Side-chain replacements in a nanobody against a plasmid stabilization protein

The target was a plasmid stabilization protein from Candidatus Kaiserbacteria.

Target sequence: MDRNQKFLKRLSNKEFDAVEHILRKILVRDTSSLDIKKLSSYKDVYRVRIGSIRIIFLDTGNHTEVLEISRRSEKTYKDF

Starting nanobody, numbered sequentially rather than by antibody convention: EVQLVESGGGLVQAGGSLRLSCVASGILVEESFLAWYRQPPGNERDWVATIFDEHLRYADSVKGRFTVSRDNAKNTLYLQMNSLEPEDTATYYCWDILNQIWGQGTLVTVSS

Backbone model:
């Protein structure tokens, strides 16, 4: 089980439902209703937020891929 | 390396039942974030159901009629479809959400 799968397993039912809904939208590029920001330091990399959870994903126009699912943390903001 | 193969589709009369199978390789279905989608003729793919760990979600149009289950020993995901309607006619796909792997699909035709 990879890191994203382990993170998802720890979610409450309500959190999982929200994340699952957003993941489906991202991966079929139905994103107009989502709080998405482009990460300027990377090509084609975006962030969407769902409460305390963030999803980092790649969208090249032809390919969409989840890179990371995590909780927002003060510790992760600069060291990467 | 990751492959998903659907089977079990066919022609069935309205009110009937079918069970679809999705045999996986390269992943373990018991740990995987999997979904069923369907594509009606001439239309976009529509979400049907999602399973991950103990989480199960269904589209409103199939709630109470469709059931997702797993057989971990056979590494297989199932979709039991009951009370089928002509509107359920579609090619059904299983999908590994995080790895972005689709199966080839299996056609279900529901006649009136």
């Amino acid at each position: 089980m990879d890191r994203n799968q382990k993170f998802l397993k720890r979610l409450s039912n309500k959190e999982f439902d929200a994340v699952e809904h957003i993941l489906r939208k991202i991966l079929v590029r139905d994103t107009s209703s989502l709080d998405i920001k482009k990460l300027s330091s990377y090509k084609d990399v975006y962030r969407v937020r769902i409460g305390s959870i963030r999803i980092i994903f790649l969208d090249t126009g032809n390919h969409t891929e989840v890179l990371e699912i995590s909780r927002r943390s003060e510790k992760t903001y600069k060291d990467f | 390396e990751v492959q998903l193969v659907e089977s079990g589709g066919g022609l069935v009369q309205a009110g009937g039942s079918l069970r679809l199978s999705c045999v996986a390789s390269g992943i373990l279905v018991e740990e995987s974030f999997l979904a069923w989608y369907r594509q009606p003729p001439g239309n976009e793919r529509d979400w049907v159901a999602t399973i991950f760990d103990e989480h199960l979600r269904y589209a409103d149009s199939v709630k109470g009629r469709f059931t997702v289950s797993r057989d971990n020993a056979k590494n297989t995901l199932y979709l039991q479809m009951n009370s089928l309607e002509p509107e359920d006619t579609a090619t059904y796909y299983c999908w590994d959400i995080l790895n972005q792997i689709w199966g080839q699909g299996t056609l279900v035709t529901v006649s009136s």

Nothing was measured, and all structures and effects on binding were computed predictions.

The first mutant carried His55Ser + Leu98Tyr. In the nanobody's CDR2 loop, His55 had hydrogen-bonded to target Asn13 and lain against Phe16, while Leu98 in CDR3 had touched target Val66. The mutant ranked far lower than the starting design, which remained the parent sequence. No reliable binding geometry emerged to explain the loss.

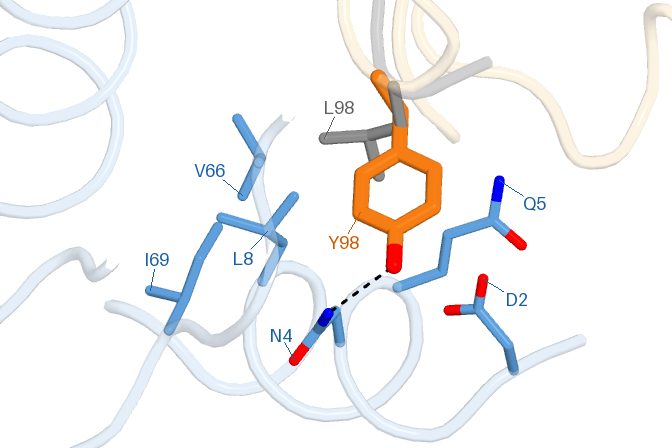
Leu98Tyr beside target Gln5, Leu8 and Val66, with the old side chain gray, the new one orange and target residues blue. These views use one predicted model apiece and draw its polar contacts as dashes; a bond that most other predictions lack is treated as absent in the text.

Phe52Ile + Asp53Glu altered two CDR2 neighbors. The Phe52 ring had rested among target Gln5, Leu8, Lys9 and Phe16, and Asp53 had also touched Lys9. The predicted effect was strongly negative. The complex could not be modelled with confidence, although losing so well surrounded a ring was a plausible cause.

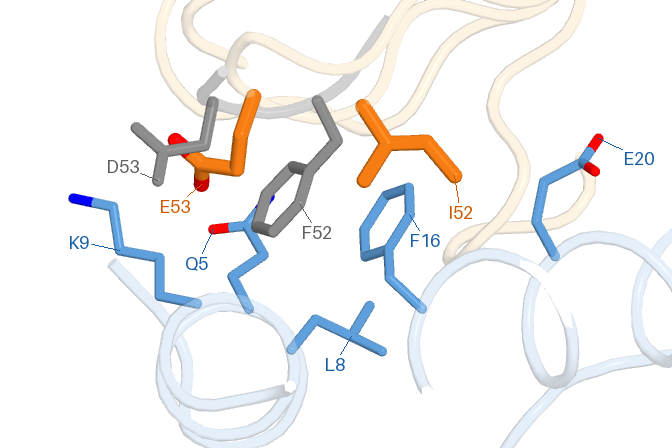
Phe52Ile + Asp53Glu with target Gln5, Leu8, Lys9 and Phe16.

Glu31Asn + Leu98Phe replaced a CDR1 glutamate, hydrogen-bonded to target Gln5 and the Met1 backbone, and the leucine on target Val66. The ranking was essentially unchanged, and the parent sequence was kept. Asn31 touched Met1 but made neither bond, whereas Phe98 spread across target Asn4, Gln5, Leu8, Val66 and Ile69. Wider packing and new hydrogen bonds elsewhere may have offset the loss.

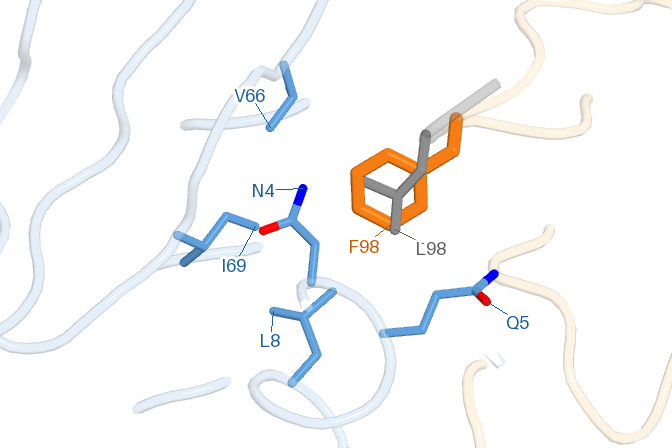
Leu98Phe with target Asn4, Gln5, Leu8, Val66 and Ile69.

Thr50Arg + His55Tyr + Leu98Asn changed the hydrogen-bond partners of target Glu20 and Asn13, along with the leucine on Val66. The calculation heavily disfavored this mutant. Its placement was uncertain, so the damage could not be traced to particular contacts.

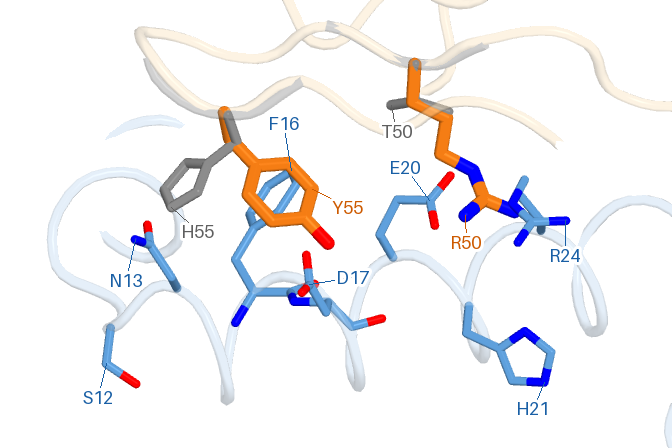
His55Tyr + Thr50Arg, laid onto the parent's pose, near target Asn13, Phe16, Asp17 and Glu20.

Next came Phe33Lys + Arg57Ile. Phe33 in CDR1 had covered target Leu8, Phe16, Glu20 and Leu23, and Arg57 in CDR2 had formed salt bridges with target Asp17 and Glu20. The pair was predicted to weaken binding. The nanobody shifted and its Glu31 lost contact, while Lys33 retained only Phe16 and Ile57 merely grazed target Arg24. A charge was probably ill suited to that largely nonpolar patch, and isoleucine could not pair with the acids.

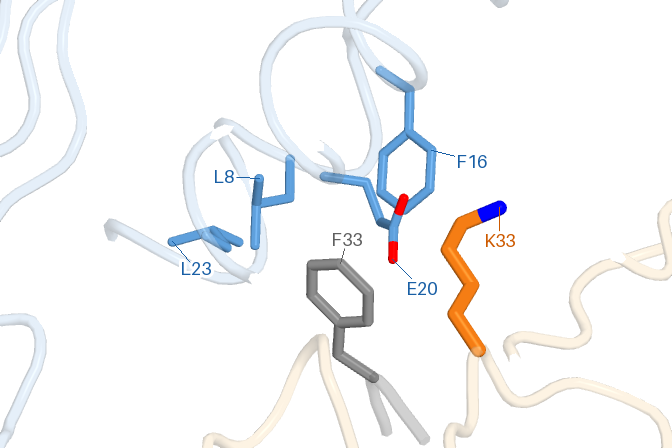
Phe33Lys with target Leu8, Phe16, Glu20 and Leu23.

Ser32Glu + Phe52Met + Gln100Phe replaced the CDR2 ring and two peripheral residues, Ser32 brushing target Gln5 and Gln100 brushing target Leu27 and Thr64. This mutant was inferior by the score. In a shifted pose, Glu32 hydrogen-bonded to Gln5 and Phe100 met target Thr64 and Val66, but Met52 kept only Leu8 and Phe16. Hydrogen bonds to target Met1 and Asn13 also disappeared, and the gains apparently did not cover the losses.

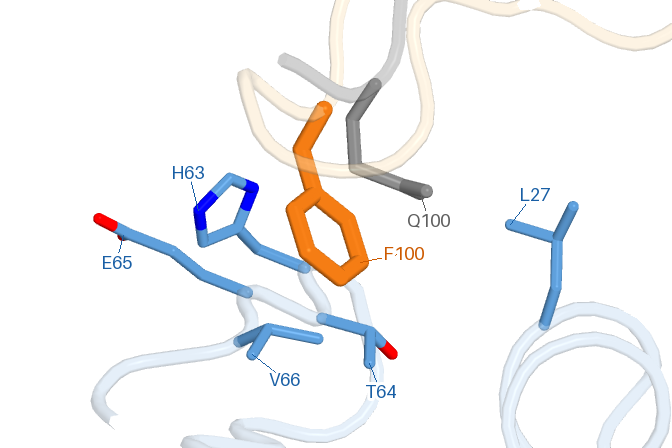
Gln100Phe with target Leu27, Thr64 and Val66.

Phe52Leu + His55Tyr exchanged two rings that had both leaned on target Phe16. It ranked far below the parent sequence and yielded no dependable complex. Leucine may have lacked the necessary flat surface, and tyrosine may have been unable to reproduce histidine's bond to target Asn13.

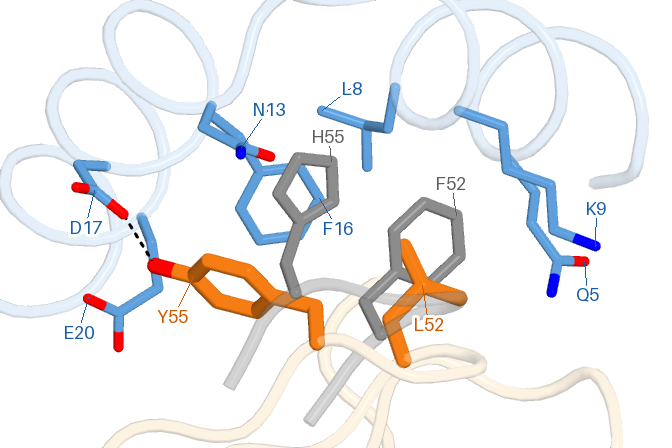
Phe52Leu + His55Tyr with target Leu8, Lys9, Asn13 and Phe16.

Glu31Met + Phe52Tyr + Arg57Asn involved the glutamate at target Met1, the ring beside target Leu8 and the arginine between the target's two acids. The predicted effect was negative. Tyr52 preserved most of the packing and bonded to the target Gln5 backbone, but Met31 lost the hydrogen bonds, and Asn57 offered Asp17 only a hydrogen bond. The missing polar interactions could account for the result, so tyrosine itself was not necessarily at fault.

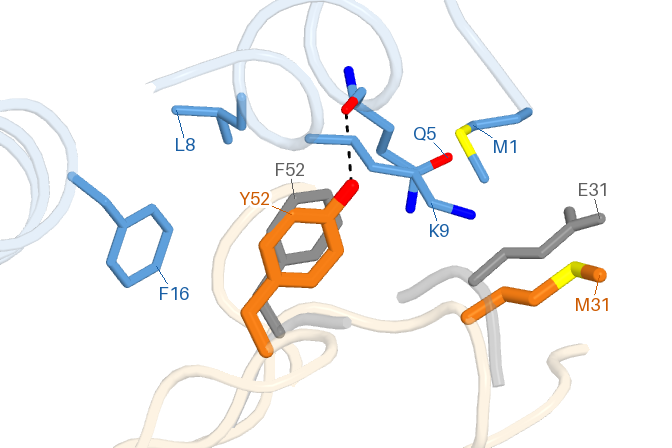
Phe52Tyr + Glu31Met with target Met1, Gln5, Leu8 and Phe16.

Phe52Pro + Arg57His again replaced the ring on target Phe16 and the partner of target Asp17 and Glu20. The calculation disfavored the combination. Neither new residue held a lasting contact, and binder Phe33 traded target Glu20 and Leu23 for Gln5 and Lys9, perhaps partly filling the vacancy.

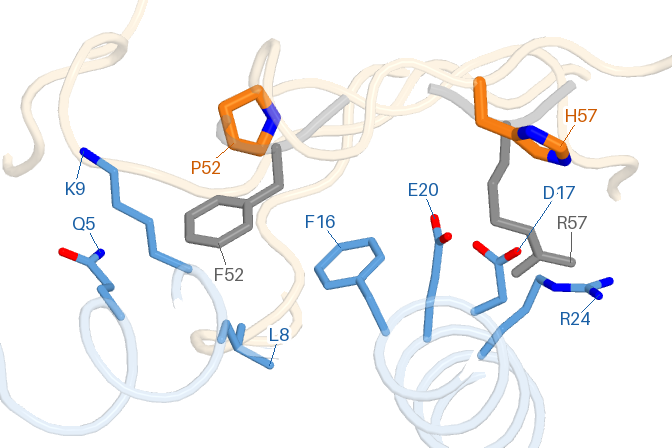
Arg57His + Phe52Pro with target Leu8, Phe16, Asp17 and Glu20.

In Phe52Asp + His55Phe, the old residues had shared target Phe16, with histidine also bonded to Asn13. Binding was predicted to weaken greatly, and no trustworthy pose was found. A carboxylate beside nonpolar target residues was probably costly, as was a ring with no hydrogen-bonding group at position 55.

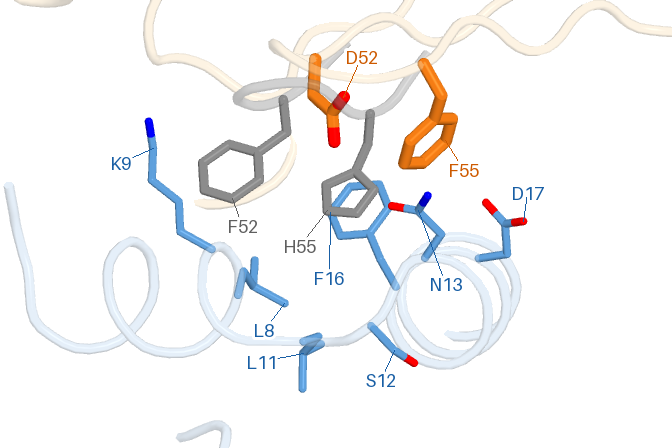
His55Phe + Phe52Asp with target Leu8, Lys9, Asn13 and Phe16.

Phe33Leu + His55Arg replaced the ring spanning target Leu8, Phe16, Glu20 and Leu23 and the histidine at target Asn13. The mutant ranked higher and became the parent sequence. Arg55 preserved the Asn13 bond and Phe16 contact while adding hydrogen bonds to the backbone of target Leu8 and Leu11. Leu33 touched only Phe16, and binder Gln100 gained a bond to the target Thr64 backbone. Arginine's reach and multiple donors suit backbone carbonyls and offered a likely explanation, although neither replacement was tested alone.

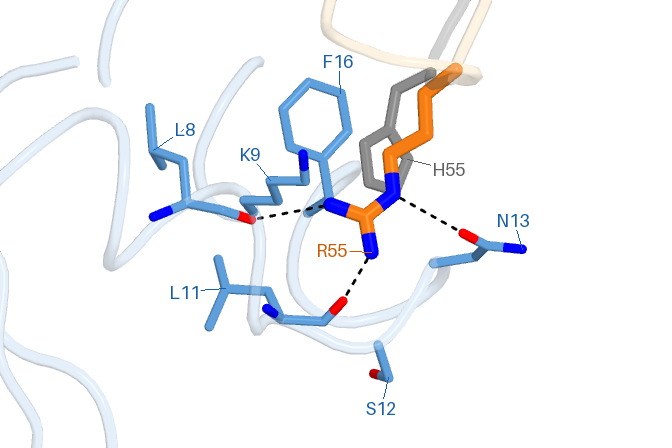
His55Arg with target Leu8, Leu11, Asn13 and Phe16.

On this background, Ser32Leu + Phe52Ser + Arg57Leu changed the serine near target Gln5, the CDR2 ring and the arginine paired with target Asp17 and Glu20. The result was far inferior by the score. Leu32 remained marginal, Ser52 reached only target Phe16, and Leu57 met Phe16 and Glu20 without salt bridges. Binder Glu31 also lost its hydrogen bonds. Reduced packing and lost charge pairing probably compounded each other.

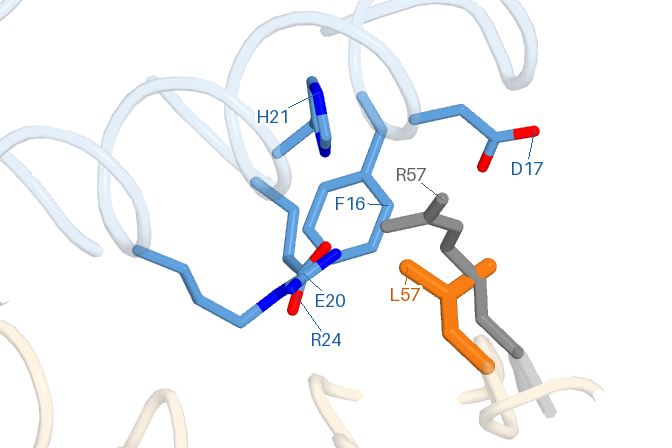
Arg57Leu with target Phe16, Asp17, Glu20 and Arg24.

Asp53Asn + Trp95His + Ile97Ser followed. Asp53 had touched target Lys9; in CDR3, Trp95 had covered target Arg24, Leu27 and Val28, and Ile97 had met Arg24. The calculation favored this mutant, and it was carried forward as the parent sequence. His95 kept only Leu27, while Asn53 and Ser97 scarcely reached the target. Binder Tyr37 gained target Leu27, Leu98 gained target Leu8, and Gln100 made a new bond to target Thr64, though Arg57 lost its bridge to Glu20. Smaller CDR3 side chains may have let their neighbors settle, but the contacts did not clearly explain the gain.

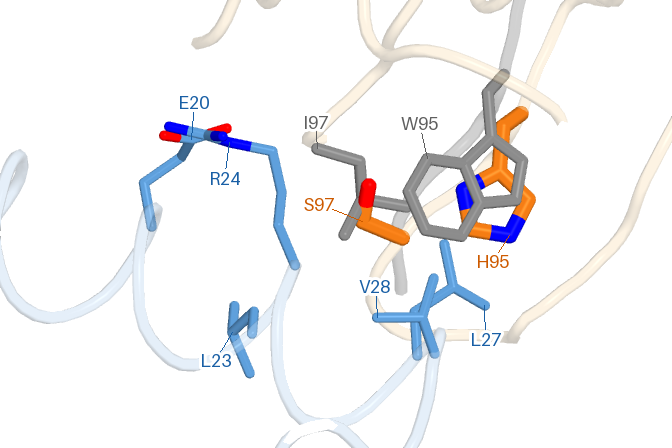
Trp95His + Ile97Ser with target Arg24, Leu27 and Val28.

Arg55Gly + Leu98Phe replaced the arginine bonded to target Leu8, Leu11 and Asn13, and the leucine now lying on target Asn4, Leu8 and Val66. The predicted effect was severely negative, and no credible arrangement emerged. Since Phe98 had been tolerated earlier, loss of the arginine was the likelier cause.

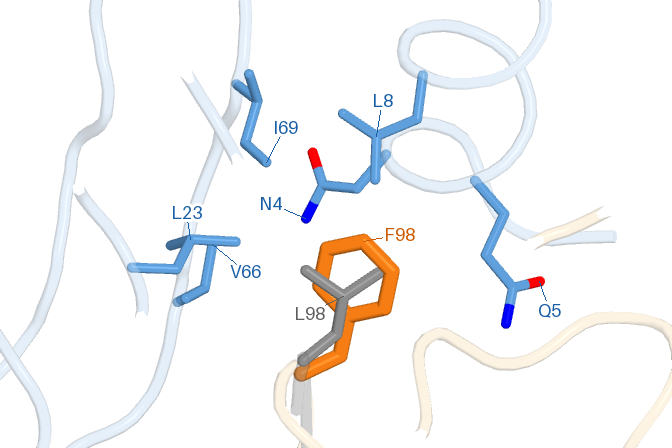
Leu98Phe with target Asn4, Leu8, Leu23 and Val66.

Arg55Tyr + Ser97Ile + Leu98Phe changed the same two residues, along with the serine that had skimmed target Val66. It ranked far lower than the parent sequence. Phe98 again packed broadly, Ile97 found no stable partner, and Leu33 left target Phe16. Tyr55 touched Phe16 and bonded to target Asp17 but made none of arginine's hydrogen bonds, suggesting that added packing could not substitute for them.

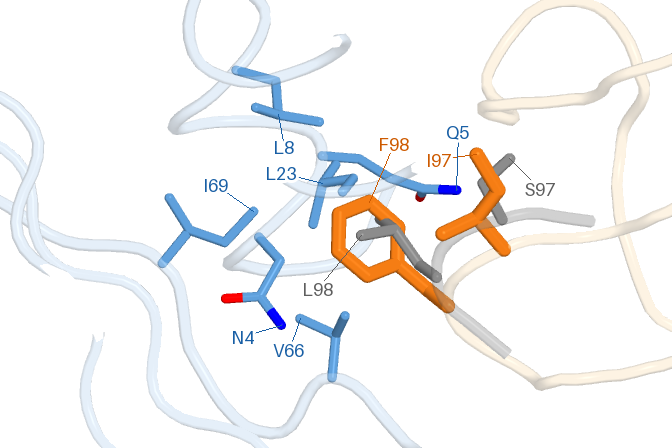
Leu98Phe + Ser97Ile with target Asn4, Leu8, Val66 and Ile69.

Glu31Trp + Leu98Val altered the glutamate bonded to the target Met1 backbone and the leucine on target Asn4, Leu8 and Val66. These replacements were predicted to weaken binding. Trp31 rested on Met1 without bonding to it, Val98 kept only Val66, albeit with a new backbone hydrogen bond, and Phe52 lost target Gln5. The missing Met1 bond and valine's shorter reach may both have contributed.

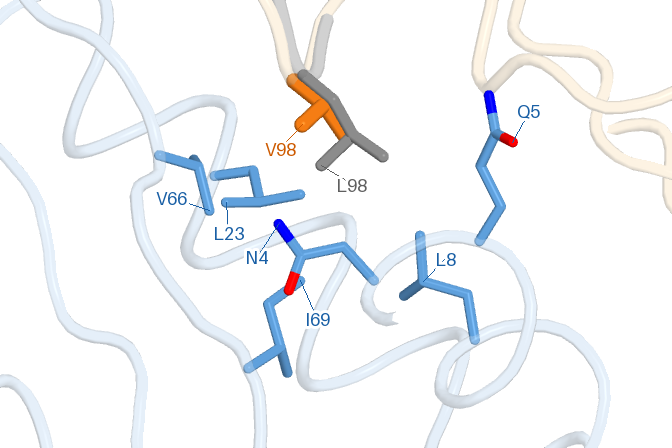
Leu98Val with target Asn4, Leu8 and Val66.

The best design overall therefore carried Phe33Leu + Asp53Asn + His55Arg + Trp95His + Ile97Ser. It ranked far higher than the starting nanobody, and its interface was predicted with confidence.

Final sequence: EVQLVESGGGLVQAGGSLRLSCVASGILVEESLLAWYRQPPGNERDWVATIFNERLRYADSVKGRFTVSRDNAKNTLYLQMNSLEPEDTATYYCHDSLNQIWGQGTLVTVSS

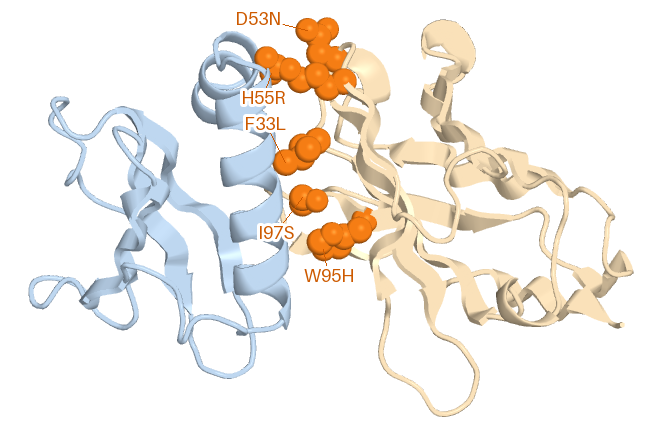
The whole final complex, with the target pale blue, the nanobody pale orange and side chains that differ from the start as orange spheres.

The predictions favored a binder centered on target Leu8 and Phe16, covered by phenylalanine at position 52 and a nonpolar residue at 33. Beside them, they favored arginine at 55 for hydrogen bonds to target Asn13 and the nearby backbone, and arginine at 57 for a salbridge to target Asp17. Binder Thr50 and Glu31 supplied hydrogen bonds to target Glu20 and Met1, and Gln100 to target Thr64. Leucine, or possibly phenylalanine, suited position 98 against target Leu8 and Val66. Framework Tyr37 and Trp102 joined His95 on target Leu27, with Trp47 on target Arg24, and smaller residues at 95 and 97 were favored in combination with Asn53.

The calculations disfavored every mutant that replaced Phe52 or Arg57, or put serine, glycine, tyrosine or phenylalanine at 55. Those with lysine at 33 or valine at 98 also ranked lower. Because replacements always came in groups, these preferences remained inferences, firmest where the same pattern recurred.